The surface this binder covers on its target, a thioredoxin domain-containing protein from Pseudomonadota, is mostly loops, with short stretches of helix. Exposed aromatic rings and backbone groups lie among acidic side chains and arginines.

Target sequence: MQFGSLHQTAPNLRVQNWIDANGTPLDTPLKLSDLGEGYKIIYNFQHWCPGCHSRGFPTLRILHNALKDKGFGFAVIQTVFEDEDVNTFDKLRVNQEEYGLKIPFGHDVRLEGEDYPTFMQDYRTAGTPWFTVIDPDGKVVFADFRLDAKRFIEALGAEDVKLETA

The starting design is a 71-residue minibinder that meets this surface with two helices and the loop between them.

Starting sequence: MLEELIDFLDDIYYPIEKEFQFYFFEQYFEKGITIRNNPELKALYKAFKEIMNKLDKILKILKKLKEKEEQ

Here is the predicted structure of the unmutated complex.
Amino acid sequence: MQFGSLHQTAPNLRVQNWIDANGTPLDTPLKLSDLGEGYKIIYNFQHWCPGCHSRGFPTLRILHNALKDKGFGFAVIQTVFEDEDVNTFDKLRVNQEEYGLKIPFGHDVRLEGEDYPTFMQDYRTAGTPWFTVIDPDGKVVFADFRLDAKRFIEALGAEDVKLETA
Amino acid sequence: MLEELIDFLDDIYYPIEKEFQFYFFEQYFEKGITIRNNPELKALYKAFKEIMNKLDKILKILKKLKEKEEQ
């Protein structure tokens, strides 16, 4: 079984509650198109999750610093599949501020009649931390709980035309 | 040397995290069984979390020591 919908068309987002890059709640749910027309990196975390803080967010910061001015869109989603009392909506801004990430943060819970947060179900993710990369054609080209930022940036260098035009 | 120990622990950490995470969520995608609706799976996930948290804490301490050594 393949996790992360790798090589498939990225599902639409169904995450209902978001804050924008400045911590202001969004009036309407974020769509993939709101992240631009280039590559998109979506990071999943839970506030309780130590690996999210020790590895996931540091990795995302490196990617964001290197790629934000190269046409990449970024979003963070708290995929609350357990410990709902800890992984609360207010933790979006807490982590956005802590890690200096001026990008949208979403709060994803299971919907009525469903088992897990919408992103986990639709993108078939396996817990947190988790990285999804979507290319300009809307295909998932990376899906794993570990992303080597240096190797990823180097691999994108082999596709310089897309990075340079973004 | 601290870097070798960090690499060794990370080499253990990653396969364990990957195999257990995939196992837990394969139960959902293949069988509809979740860490919410199955007490045995919930208990196993709790034990997994405790192990990974301790490994993460050890790695965090070692990385701080490596940073001090490099000053």

All structures and outcomes here are computed, with each effect read from a comparison of predicted interfaces rather than measured. Mutations are always in the binder, and each variant is built on and compared with the baseline, meaning the best design so far.

The first variant is Asn37Lys, at a loop position with no steady target contact. The mutation is predicted to enhance affinity. The lysine forms a salt bridge with target Asp115, probably because it has the reach and charge that asparagine lacks. Although binder Tyr14 loses its hydrogen bond to target Asp144, this becomes the baseline.

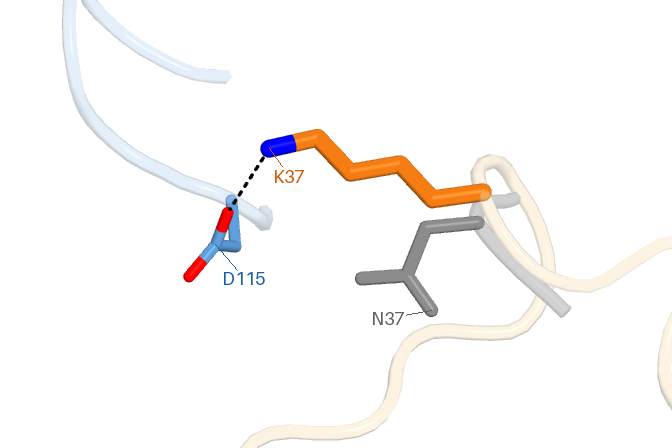
Asn37Lys beside target Asp115, with the old side chain gray, the new one orange and target residues blue. Only one of the repeated predictions is pictured each time, with dashes for its possible hydrogen bonds; the text counts only contacts that most of the models share.

Phe22Met and Tyr45Ile come together. Phe22, in the first helix, rests against target Phe3, Ala126 and Phe145, while Tyr45, in the second, lies against target Trp48, Phe81 and Glu82. Carrying both, the design is expected to be a far weaker binder. Met22 keeps only Phe3, and Ile45 just grazes Glu82. Lost aromatic packing is a plausible cause, but the blame cannot be divided.

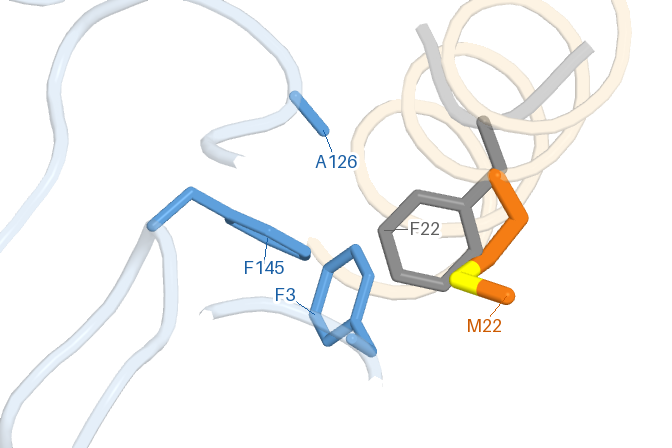
Phe22Met with target Phe3, Ala126 and Phe145.

Ile35Gln changes a loop residue whose backbone hydrogen-bonds to target Tyr116. In the model, this variant badly underperforms the baseline. Gln35 hardly reaches Tyr116, and the bridge from binder Lys37 to target Asp115 disappears. The branched, hydrophobic isoleucine may help hold the loop in a shape that suits both contacts.

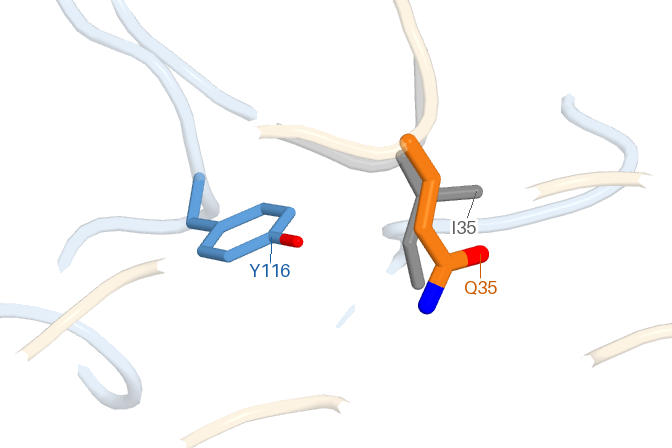
Ile35Gln with target Tyr116.

Lys37Gly replaces the lysine that pairs with target Asp115. The binder bearing it is predicted to perform worse than the baseline. Glycine makes no lasting contact, and regaining the bond from binder Tyr14 to target Asp144 does not compensate. Like asparagine, it offers no positive charge, which supports the value of the salt bridge.

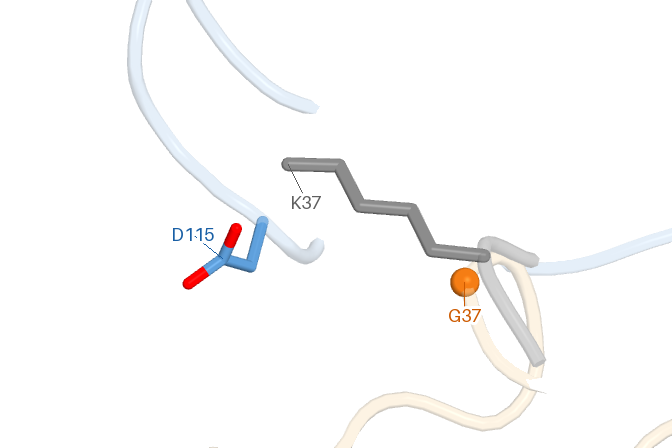
Lys37Gly with target Asp115.

Thr34Leu alters a loop residue lying against target Asp115 and Tyr116. The modelled binder holds the target more loosely. Leucine touches the same residues, but hydrogen bonds are lost from binder Ile35 to target Tyr116 and from binder Gln21 to the target's Thr128 backbone. The larger side chain may nudge the loop out of position.

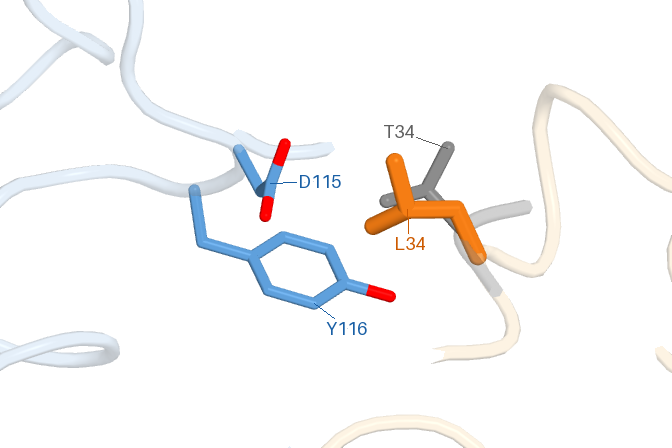
Thr34Leu with target Asp115 and Tyr116.

Tyr28Asn changes a first-helix ring that contacts target Asp115, Tyr116 and Gln121 and hydrogen-bonds to Gln121. The prediction is a large reduction in affinity. Asn28 retains contact with Tyr116, including a backbone hydrogen bond, but leaves the other partners behind. It is probably too short to span this patch.

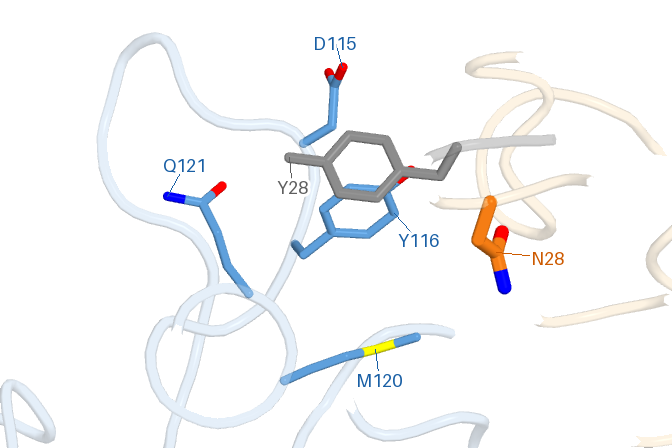
Tyr28Asn with target Asp115, Tyr116, Met120 and Gln121.

Phe25Thr replaces a first-helix residue surrounded by target Phe3, Phe81, Tyr116, Met120, Ala126 and Gly127. Carrying it, the design is expected to be about as strong a binder as the baseline, which stays unchanged. Thr25 keeps Phe3 and Ala126 and hydrogen-bonds to the Ala126 backbone, while binder Phe48 picks up target Trp48. These gains may offset the lost packing, so a residue with many neighbors need not be irreplaceable.

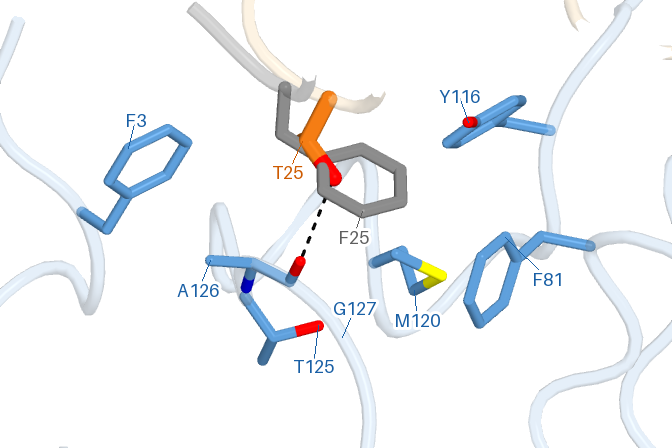
Phe25Thr with target Phe3, Phe81, Tyr116, Met120 and Ala126.

Next, Phe29Met is paired with Glu30Gln. Phe29 sits against target Met1, Phe3 and Arg124, and Glu30 against Met1. The binder with both is computed to fall far short of the baseline. Met29 turns to target Tyr116, Gln30 stays on Met1, and binder Phe25 leaves target Phe81, Tyr116 and Met120. The end of the helix seems to repack unfavorably, though either mutation could be responsible.

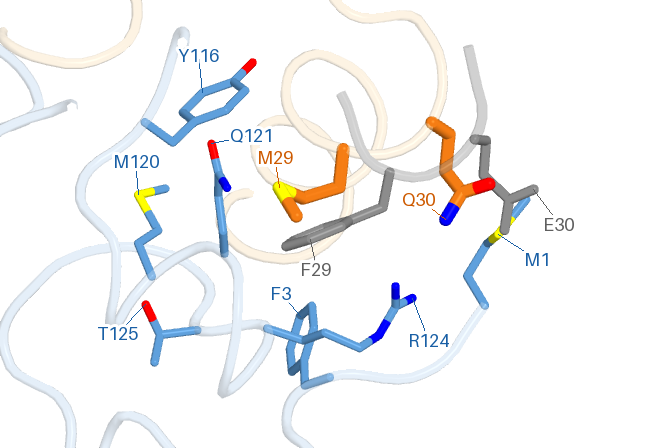
Phe29Met and Glu30Gln with target Met1, Phe3, Tyr116 and Arg124.

Phe25Tyr with Phe29Leu alters both the ring beside target Phe81, Tyr116 and Met120 and the ring beside target Met1, Phe3 and Arg124. This binder performs far below the baseline in the prediction. Tyr25 shifts toward target Arg124 and Thr125, Leu29 loses Phe3, and binder Tyr28 loses contact with target Gln121. The added hydroxyl may fit poorly, or leucine may be an inadequate substitute for the ring.

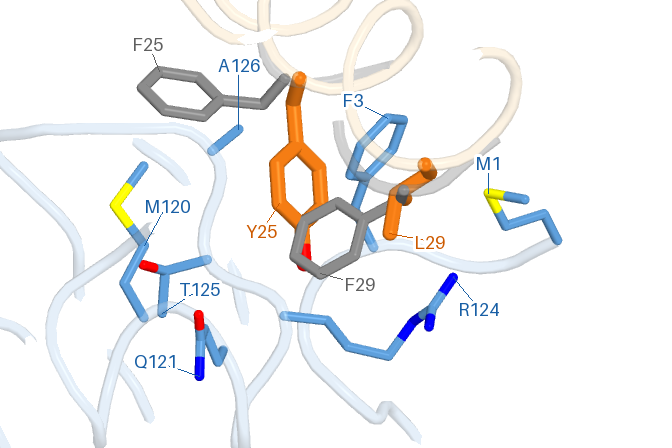
Phe25Tyr and Phe29Leu with target Met1, Phe3, Arg124, Thr125 and Ala126.

Tyr28Leu and Phe29Arg replace neighboring rings, the first against target Asp115, Tyr116 and Gln121, the second against target Met1, Phe3 and Arg124. Predicted binding is looser, and the binder shifts on the target. Leu28 has no stable partner. Arg29 touches target Tyr116 and bonds to the Thr125 backbone, but sits near the like-charged Arg124. Both repulsion and lost packing could contribute.

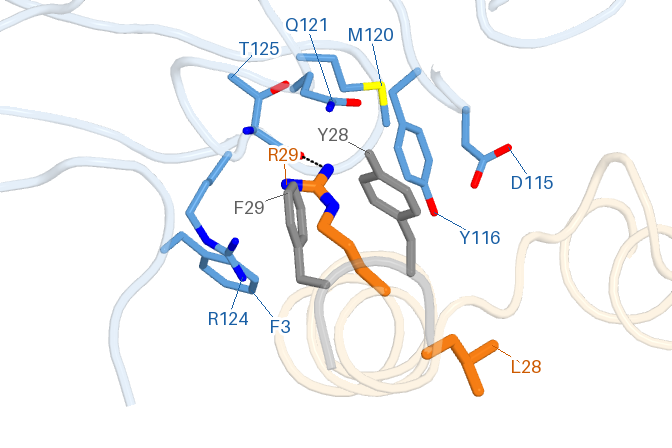
Tyr28Leu and Phe29Arg with target Asp115, Tyr116, Gln121, Arg124 and Thr125.

Phe22Glu puts an acid in place of the ring touching target Phe3, Ala126 and Phe145. It is predicted to enhance affinity and becomes the baseline. Glu22 still contacts Phe3 and Phe145 but adds no salt bridge, so the contacts do not explain the gain. Since this position can do without a ring, Tyr45Ile looks the likelier culprit in the earlier pair, though it is never tested alone.

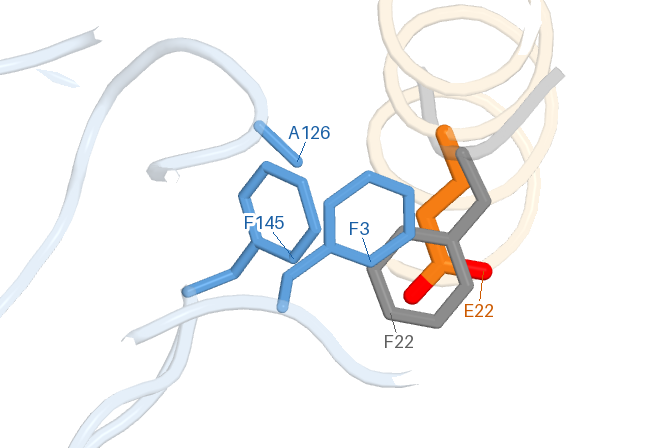
Phe22Glu with target Phe3, Ala126 and Phe145.

Tyr14Gln and Lys49Arg change one residue in each helix. Tyr14 leans on target Arg146, while Lys49 touches target Trp48 and forms a salt bridge with Asp83. With these mutations, the design is expected to be a much weaker binder. Gln14 stays against Arg146, but Arg49 trades Asp83 for a hydrogen bond to the target's Thr128 backbone, which binder Gln21 lets go. Arginine may compete for that site, although its effect is not isolated.

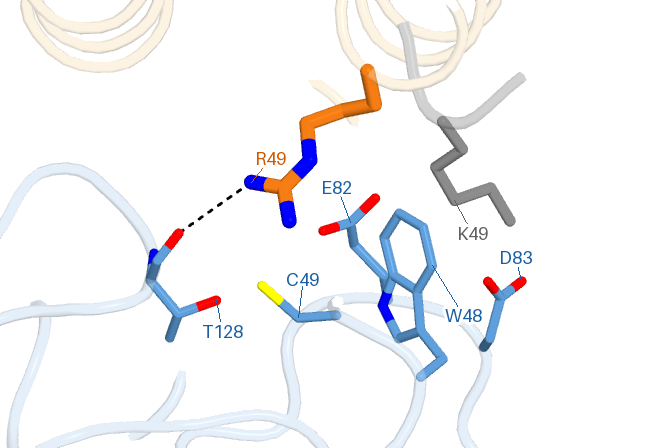
Lys49Arg with target Trp48, Glu82, Asp83 and Thr128.

Tyr14Asp comes with Glu26Ser, at positions touching target Arg146 and Met1 respectively. The binder with this pair is predicted to outbind the baseline, and both mutations are carried forward. Asp14 forms salt bridges with target Arg55 and Arg146, while binder Asp10 gains a bridge to Arg55 and binder Glu17 one to Arg146. Ser26 still touches Met1. Matching acids to arginines is an appealing explanation, but this variant alone cannot assign the credit.

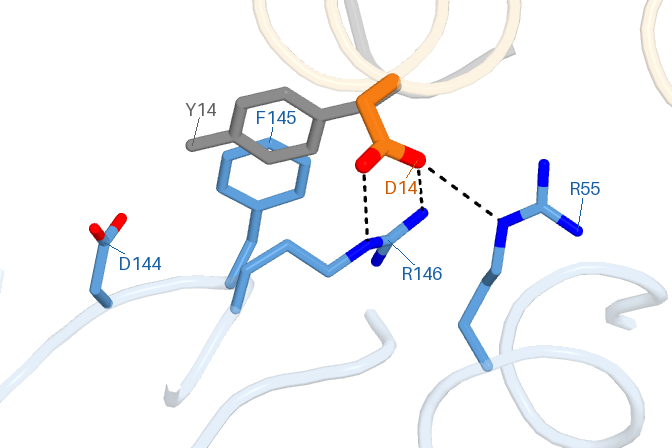
Tyr14Asp with target Arg55, Asp144, Phe145 and Arg146.

Tyr13Phe removes the hydroxyl from a residue that lies against target Gly51 and Arg55 and hydrogen-bonds to the Gly51 backbone. The binder bearing it fares far worse in the model. Phe13 keeps only Arg55, and binder Asp10 loses its bridge to that arginine. The hydroxyl probably helps seat this part of the helix.

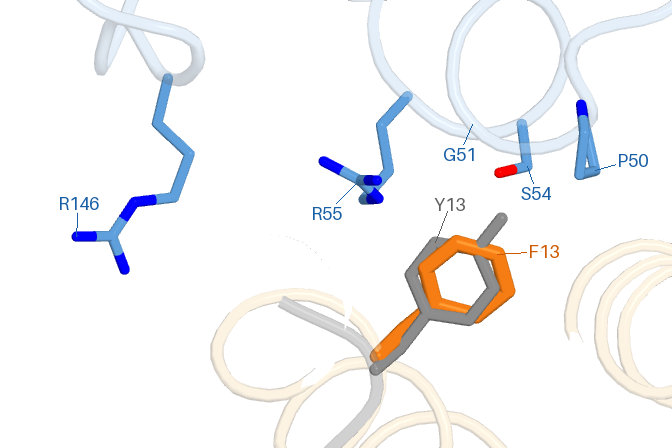
Tyr13Phe with target Gly51, Arg55 and Arg146.

Gln21Gly removes a side chain that touches target Gly127 and hydrogen-bonds to the Thr128 backbone. The variant is expected to bind much more loosely. Gly21 only brushes target Ala126 and Phe145, and binder Tyr13 comes away from target Gly51. Losing a polar anchor likely matters, and glycine may also destabilize the helix.

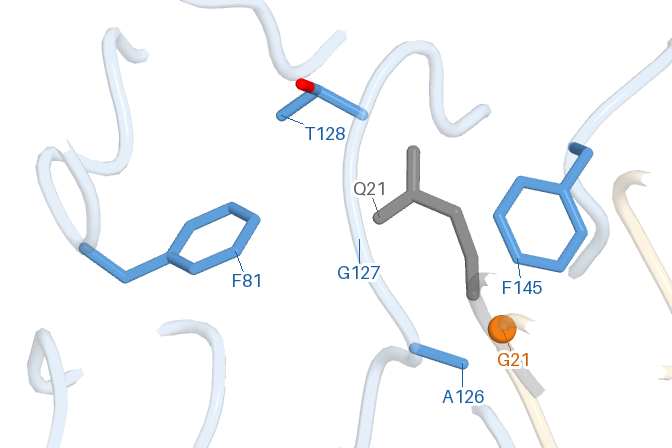
Gln21Gly with target Ala126, Gly127, Thr128 and Phe145.

Thr34Tyr returns to the loop position against target Asp115 and Tyr116. The computed effect is strongly affinity-reducing. The model cannot place this binder reliably, so there are no new contacts to interpret. Taken with the leucine result, it suggests little room for bulk here.

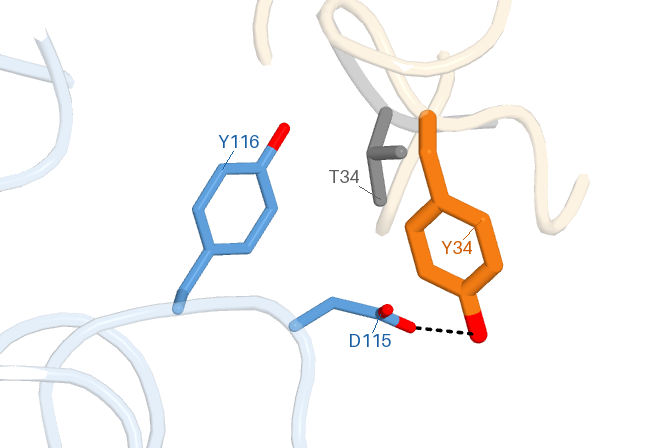
Thr34Tyr with target Asp115 and Tyr116.

Asp14Gly takes out the acid bridging target Arg55 and Arg146. Carrying it, the design is predicted to be a weaker binder. Gly14 scarcely meets Arg146, and binder Asp10 and Glu17 lose their respective bridges to Arg55 and Arg146, although Glu17 switches to Arg55. This supports a role for Asp14 in organizing the charged patch, with glycine's flexibility a possible extra cost.

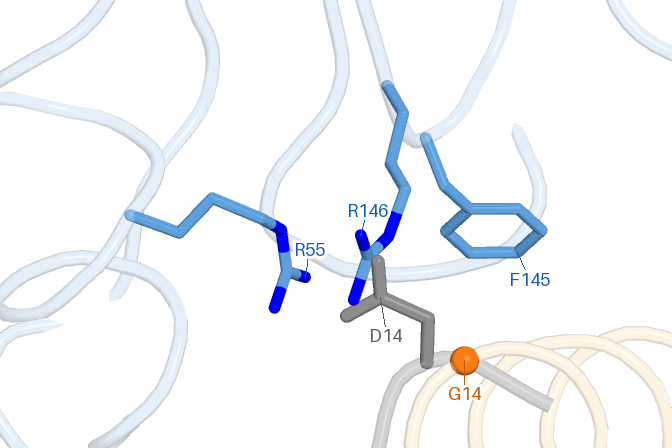
Asp14Gly with target Arg55, Phe145 and Arg146.

Tyr13Gln and Tyr28Gly replace the tyrosine bonded to target Gly51 and the one bonded to target Asp115 and Gln121. The binder with both underperforms the baseline in the prediction. It settles in a different position, with Gln13 just reaching target Arg146 and Gly28 skimming Asp115 and Tyr116. Losing these anchors plausibly lets the helix slide, but the contacts do not explain why the penalty is milder than for the single mutations at these positions.

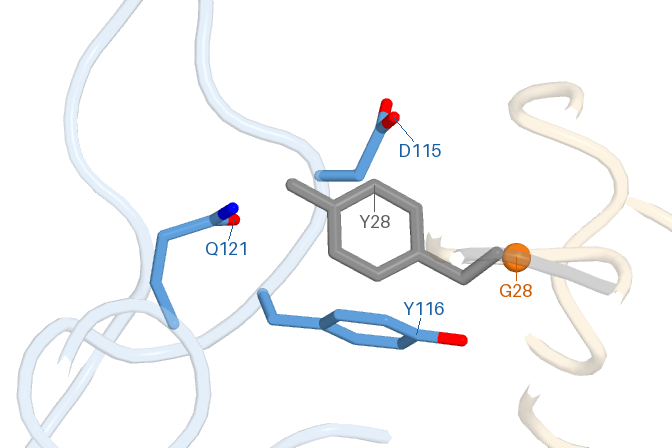
Tyr28Gly with target Asp115, Tyr116 and Gln121.

Glu30Gln, now by itself, neutralizes a residue touching target Met1. The binder bearing it is computed to perform far worse. Gln30 keeps that contact, while farther away binder Tyr13 loses target Gly51 and binder Glu17 loses its bridge to target Arg146. The local contacts do not account for so large a drop. The result does caution against blaming Phe29Met alone for the earlier pair.

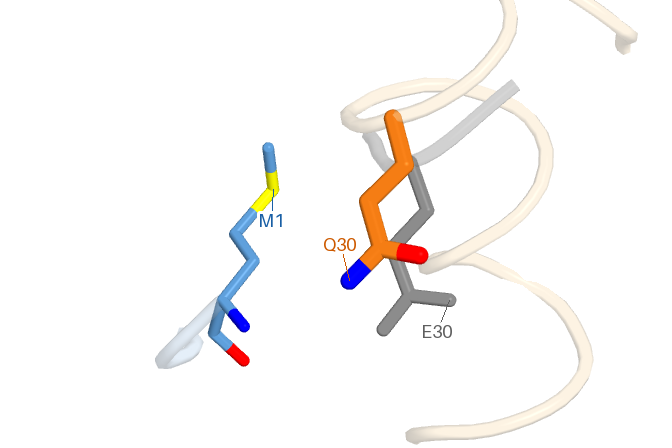
Glu30Gln with target Met1.

The best design overall carries Tyr14Asp, Phe22Glu, Glu26Ser and Asn37Lys. It is predicted to bind far better than the starting design, with a confidently modelled interface.

Final sequence: MLEELIDFLDDIYDPIEKEFQEYFFSQYFEKGITIRKNPELKALYKAFKEIMNKLDKILKILKKLKEKEEQ

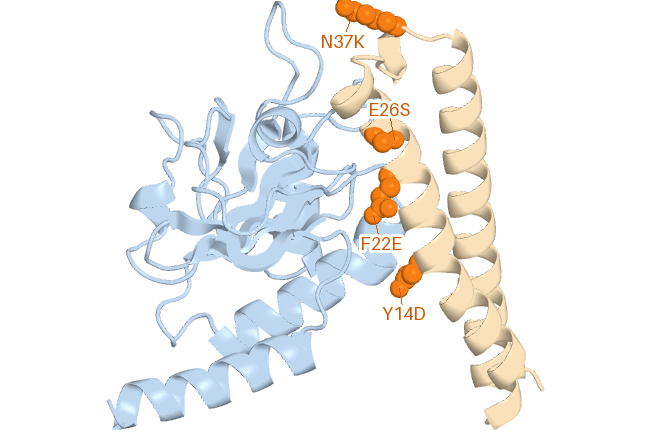
The final complex, with the target pale blue, the binder pale orange and side chains that differ from the start as orange spheres.

For this target, the predictions favor matched charges and well-placed hydrogen bonds. The binder does best with aspartate at 14, supported by Asp10 and Glu17, facing target Arg55 and Arg146, and with lysine at 37 facing target Asp115. Its polar anchors are Tyr13 to the target's Gly51 backbone, Gln21 to the Thr128 backbone, and Tyr28 to Asp115 and Gln121. Its loop is best left with compact Thr34 and hydrophobic Ile35 near target Tyr116.

The predictions also favor keeping binder Glu30, for unclear reasons, and binder Phe29, Tyr45 and Lys49, though these three are only changed in pairs. Not every ring is needed, since position 22 prefers glutamate to phenylalanine and position 25 tolerates threonine. The changes to avoid are added bulk at 34, glycine at 14, 21 or 37, and substitutions that give up the tyrosine hydrogen bonds at 13 or 28.